The target was the omega subunit of DNA-directed RNA polymerase from Campylobacter jejuni subsp. doylei. The site was a largely helical surface, mixing nonpolar and charged side chains, with adjoining loops and a stretch of strand.

Target sequence: MDKRIEEVAAKALEKMGNDRYRLSLVVAKRAEQLANGATPLVDFDKNKNKLADIALYEIAENKITLEGLVETNR

Starting minibinder, 88 residues: EEQEEEVIISPKFIKEFEKKAKEVDKEVEKIVKEIKEAGVKLDPKEEKDLKLYLFLMLIIPFVIKQAFPNLSKGELINIINRIKDPNQ

Here is the predicted structure of the unmutated complex.
């Protein structure tokens, strides 16, 4: 069937190890980057799409590297 | 060579997130109940996926405000608006 954003979010969650906290943080960080001028890694117009939706597609399509995410317990 | 993206996560933020997440989960359940009462049919998988998406849309403004305190007030408002509604 058609790709729905809810299904994309579910796939993105799977890519984040089913961790809603990690997914929310990655989406927020990527949305911030997109707002600051970063080019989408998927074929979507930033002026016609929610930045969070673009980020979810990028995660689901394996365009975002997890090695760029650093956790600090301090 | 290109720089890696960094995300800084603190134990204080994780605690605050868990508190907020419980509040958001309650709101998500309320919204989904209203959607179903409005006649929208959702199978169990669609409902689960919708709850996740709604959770993300409701939690992300909180995450941005708490995780990225260096954003100016104007930058923060712009990002939150574009995350929630592209027509703003």

The binder met the site with an N-terminal strand and three helices. Each step changed the best design so far, called the parent. All structures and outcomes were computed, and none was measured experimentally.

## Step 1: positions 6, 11 and 79

The binder received histidine in place of Glu6, glutamine in place of Pro11 and tyrosine in place of Ile79. Glu6, on the strand, had rested on target Val70; Pro11, in the first helix, had no lasting contact; Ile79, in the third, had met target Glu32 and Ala35.

In complex with the target, the variant was predicted to be about affinity-neutral, and the parent stayed. His6 made backbone hydrogen bonds with target Glu67, Leu69 and Val70, Tyr79 bonded to the backbone of target Ala28 and Glu32, and Gln11 remained unengaged. Packing lost elsewhere may have offset these gains.

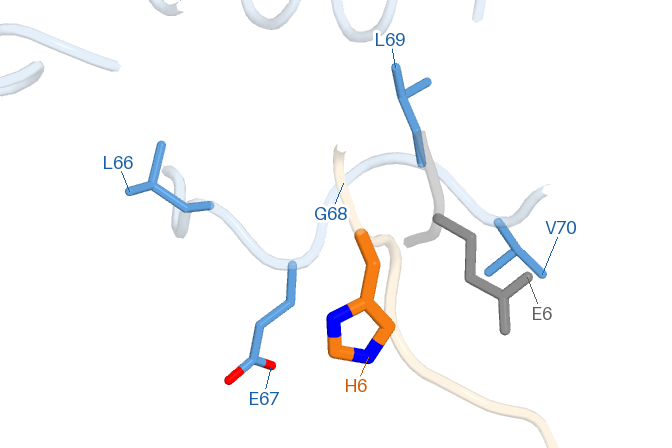
Histidine (orange) in place of Glu6 (gray), with target residues Leu66 to Val70 in blue. The close-ups each come from a single predicted structure, whose polar contacts are dashed; the text counts only contacts that most of the models share.

## Step 2: positions 5, 82 and 84

This step put valine in place of Glu5, lysine in place of Arg82 and leucine in place of Lys84. Glu5, on the strand, had lacked a steady partner. In the third helix, Arg82 had hydrogen-bonded to target Lys46 and Leu51, while Lys84 had grazed target Lys50.

Versus the parent, the variant was predicted to be the stronger binder, and all three changes were carried forward. Val5 packed against target Lys29 and Ile64 and paired its backbone with Thr65 and Glu67, while binder Gln3 also gained backbone bonds. Lys82 met target Ala35, and Leu84 made little contact. Valine suits strands, so longer strand pairing was a plausible cause, although no change was tested alone.

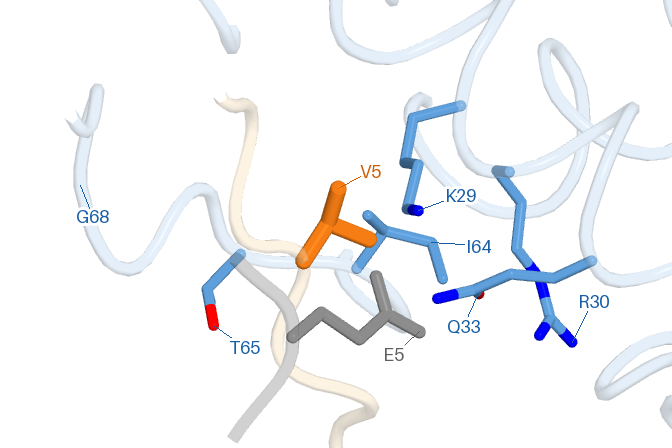
Valine in place of Glu5, with target Lys29, Arg30, Ile64 and Thr65.

## Step 3: position 3

Next came phenylalanine in place of Gln3, which had lain against target Ile64 and shared backbone bonds with Lys63 and Thr65.

The change was predicted to leave binding about the same and was not kept. Phe3 preserved those contacts and reached target Leu41. The backbone pairing, available to either residue, probably mattered more than the added ring.

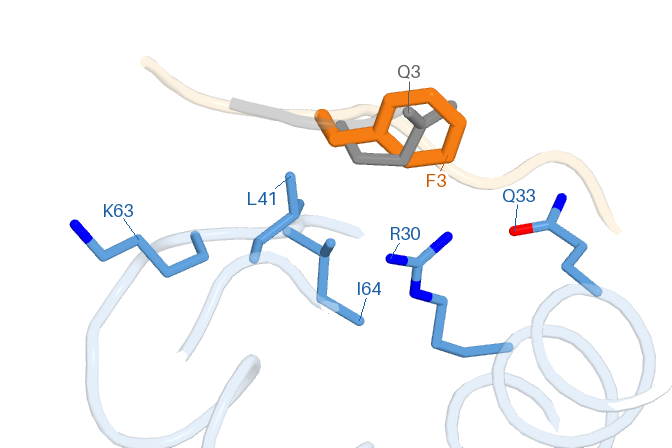
Phenylalanine in place of Gln3, with target Leu41, Lys63 and Ile64.

## Step 4: positions 2, 25 and 52

The variant had isoleucine in place of Glu2, glutamate in place of Asp25 and asparagine in place of Leu52. Near the N-terminus, Glu2 had touched target Lys63. Asp25, in the first helix, had formed a salt bridge with target Arg20, and Leu52, in the second, had sat among target Ala9, Leu13 and Arg20.

Its modelled binding was judged comparable to that of the parent, which stayed. Ile2 added target Thr65 and Glu25 kept the salt bridge, but Asn52 only brushed target Leu13 and Arg20. Gains and losses may have cancelled, or each may have been small.

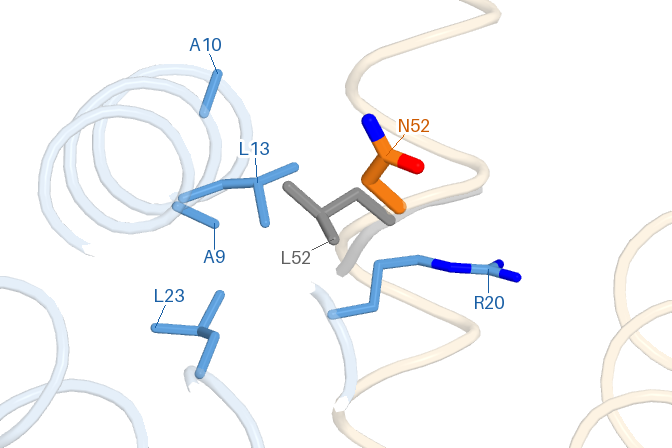
Asparagine in place of Leu52, with target Ala9, Leu13 and Arg20.

## Step 5: position 6

The strand took threonine in place of Glu6, which had contacted target Val70.

Relative to the parent, this seemed to leave predicted complex formation unaffected, and it was set aside. Thr6 still met Val70 and hydrogen-bonded to target Glu67. The extra bond may have done little more than replace one to water.

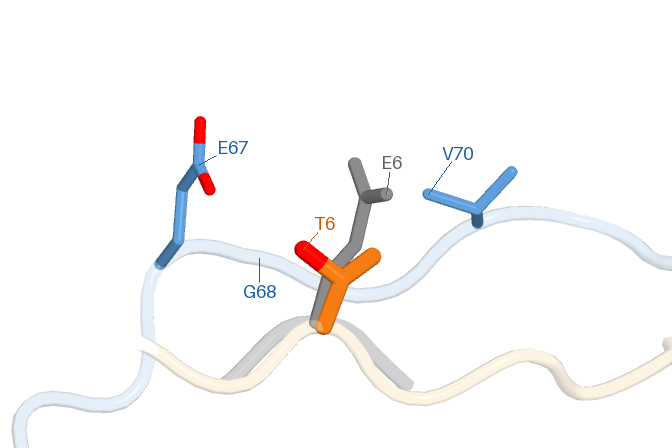
Threonine in place of Glu6, with target Glu67, Gly68 and Val70.

## Step 6: position 9

This step tried serine in place of Ile9, a strand residue that had packed against target Leu69 and Glu71 and made backbone bonds with Val70 and Thr72.

The computed effect on binding was favorable, and Ser9 joined the parent. It kept the backbone bonds and added a hydrogen bond to target Tyr21, against which binder Ile14 also settled. A small hydroxyl-bearing side chain probably suited the tyrosine's polar tip better than a bulky hydrocarbon did.

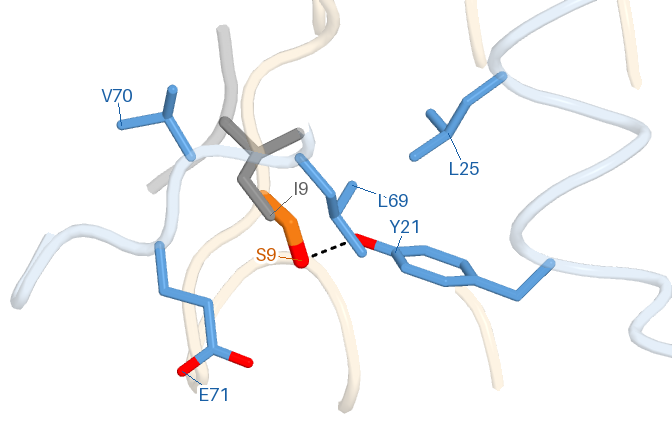
Serine in place of Ile9, with target Tyr21, Leu69, Val70 and Glu71.

## Step 7: position 8

The change was proline in place of Ile8, a strand residue only lightly touching target Leu25, Val70 and Thr72.

It was predicted to reduce affinity and was dropped. Pro8 made a backbone hydrogen bond to target Tyr21, but binder Ser9 lost its bond to that tyrosine, and binder Val7 lost its pairing with target Gly68. Proline restricts the backbone and lacks an amide hydrogen, so it probably distorted the strand.

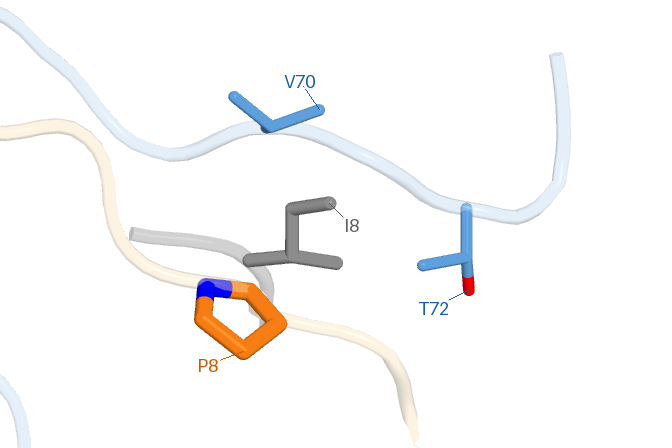
Proline in place of Ile8, with target Val70 and Thr72.

## Step 8: positions 4, 6 and 8

The strand received lysine in place of Glu4, threonine in place of Glu6 and proline in place of Ile8. Glu4 had lain against the like-charged target Glu67, Glu6 had met target Gly68 and Val70, and Ile8 had made only glancing contacts.

The variant was expected to be a weaker binder than the parent, which was retained. Lys4 met target Glu67 without the charge conflict, Thr6 touched Glu67 and Gly68, and Pro8 reached Asn73. Proline was the likeliest cause, having been unfavorable alone where threonine was neutral.

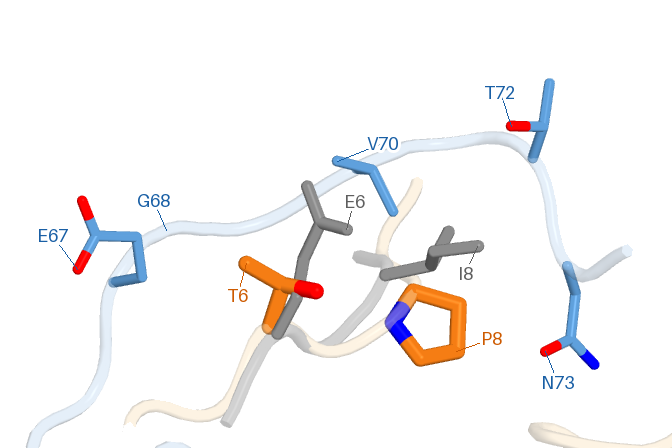
Threonine in place of Glu6 and proline in place of Ile8, with target Glu67, Gly68, Val70 and Asn73.

## Step 9: position 8

Here the strand carried methionine in place of Ile8, which had skimmed target Leu25, Val70 and Thr72.

Binding was predicted to be essentially unchanged, so isoleucine stayed. Met8 packed against Val70 and Thr72. This position apparently needed a strand-compatible backbone more than closer side-chain contact.

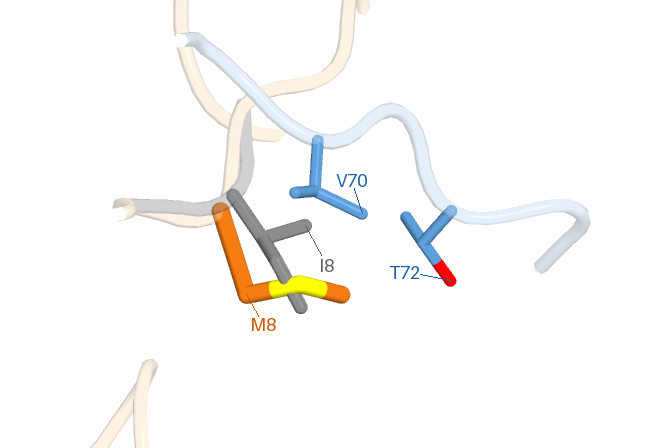
Methionine in place of Ile8, with target Val70 and Thr72.

## Step 10: position 13

The first helix took methionine in place of Phe13, whose ring had leaned on target Tyr21 and Leu25.

Modelled binding was judged slightly better than the parent's, and the change was kept. Met13 scarcely reached Tyr21, while binder Leu52 gained target Ala10 and binder Val63 gained target Ser24. A flexible side chain may have let the helices settle, but the contacts gave no clear explanation.

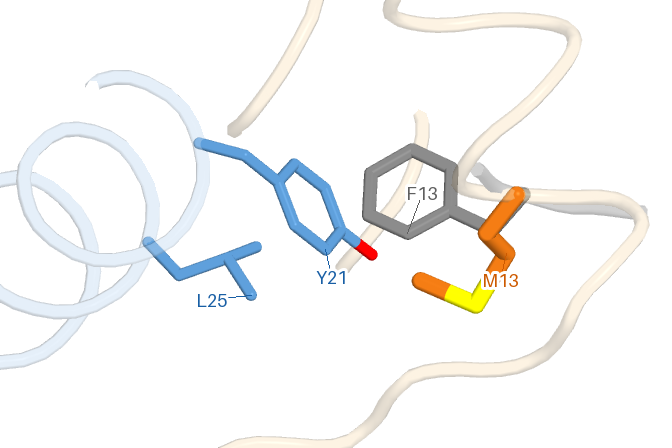
Methionine in place of Phe13, with target Tyr21 and Leu25.

## Step 11: position 71

This step put lysine in place of Leu71, a loop residue with no stable target contact.

Predicted complex formation seemed unaffected, and the parent stood. Lys71 also found no partner, probably because the position lay away from the interface.

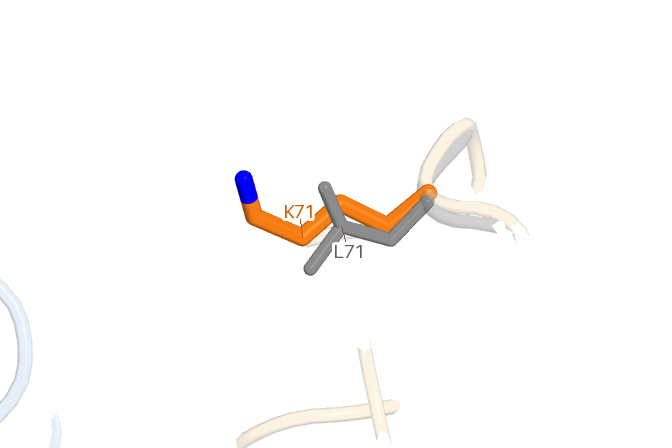
Lysine in place of Leu71, with no target residue near enough to draw.

## Step 12: position 52

The second helix received aspartate in place of Leu52, which had nestled among target Ala9, Ala10, Leu13 and Arg20.

The computed effect on binding was about neutral, and leucine remained. Asp52 merely grazed Leu13 and formed no salt bridge with Arg20. As in step 4, leucine's packing appeared dispensable, perhaps because binder Tyr53 picked up target Ala9 both times.

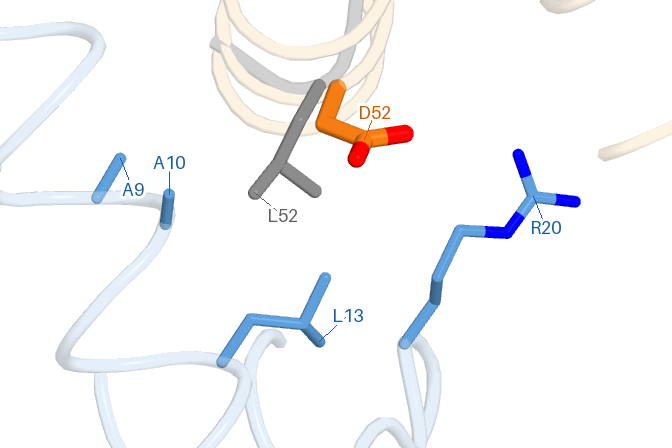
Aspartate in place of Leu52, with target Ala9, Ala10, Leu13 and Arg20.

## Step 13: positions 3, 45 and 52

The variant combined leucine in place of Gln3, tyrosine in place of Lys45 and tyrosine in place of Leu52. Gln3 had run along target Lys63 to Thr65. In the second helix, Lys45 had brushed target Glu7, and Leu52 had covered the patch around target Leu13.

Together the changes were predicted to reduce affinity, and none was kept. Leu3 added target Arg30 and Leu41, Tyr45 had no steady partner, and Tyr52 traded target Ala10 for Leu23. Binder Val7 switched its backbone bond from target Gly68 to Leu69. Added bulk may have shifted the strand pairing, but no single change could be blamed.

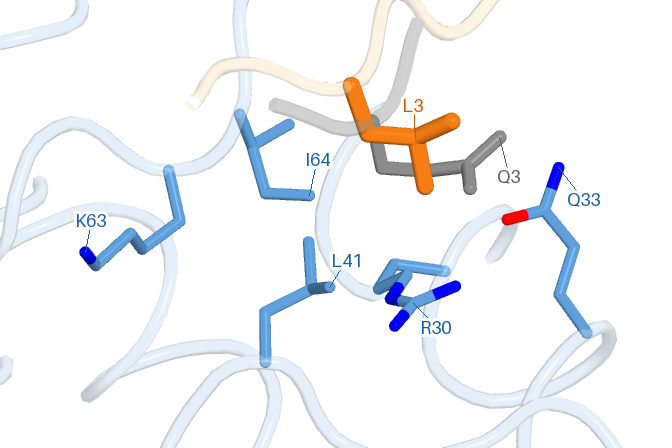
Leucine in place of Gln3, with target Arg30, Leu41, Lys63 and Ile64.

## Step 14: position 1

The N-terminus took serine in place of Glu1, which had made faint contact with target Leu41 and Lys63.

Versus the parent, the variant was predicted to be a slightly stronger binder, and it was adopted. Ser1 touched the same residues just as faintly, so the contacts did not explain the gain.

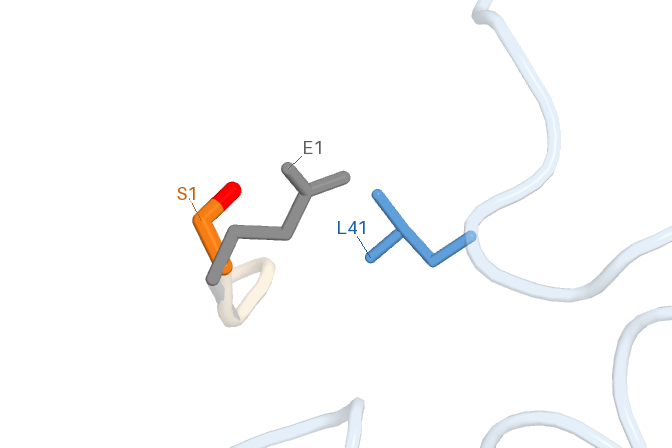
Serine in place of Glu1, with target Leu41.

## The design and its interface

The best design carried Ser1, Val5, Ser9, Met13, Lys82 and Leu84. It was predicted to bind far better than the start, with a confidently modelled interface.

Its sequence: SEQEVEVISSPKMIKEFEKKAKEVDKEVEKIVKEIKEAGVKLDPKEEKDLKLYLFLMLIIPFVIKQAFPNLSKGELINIINKILDPNQ

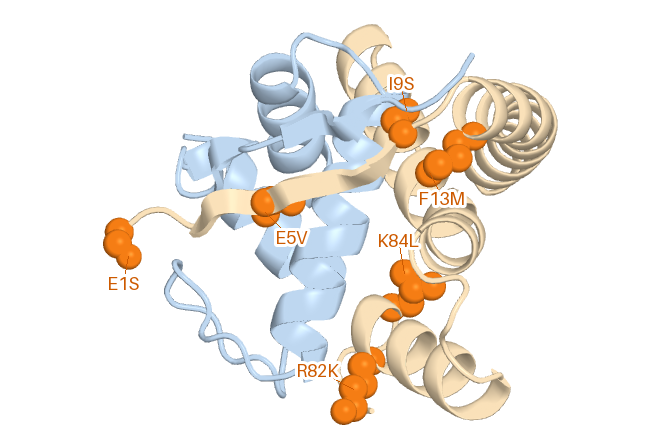
The final complex, with the target pale blue, the binder pale orange and side chains differing from the start as orange spheres.

The predictions favored a binder strand, positions 3 to 9, paired with the target backbone from Lys63 to Val70. It carried nonpolar, beta-branched residues at 5 and 7 and a small hydrogen-bonding residue at 9, facing target Tyr21. Nonpolar binder residues at 17, 56, 57, 63, 64, 79 and 83 covered the target helices, while binder Tyr53 bonded to target Lys50 and Asp53 and an acid at 25 paired with target Arg20; most of these were never varied.

Binder position 52 tolerated small polar residues, and position 13 slightly preferred methionine to phenylalanine. Extra side-chain contacts at 3, 6 and 8 brought no clear benefit. Above all, the predictions favored keeping proline out of the strand and avoiding changes that disturbed its pairing.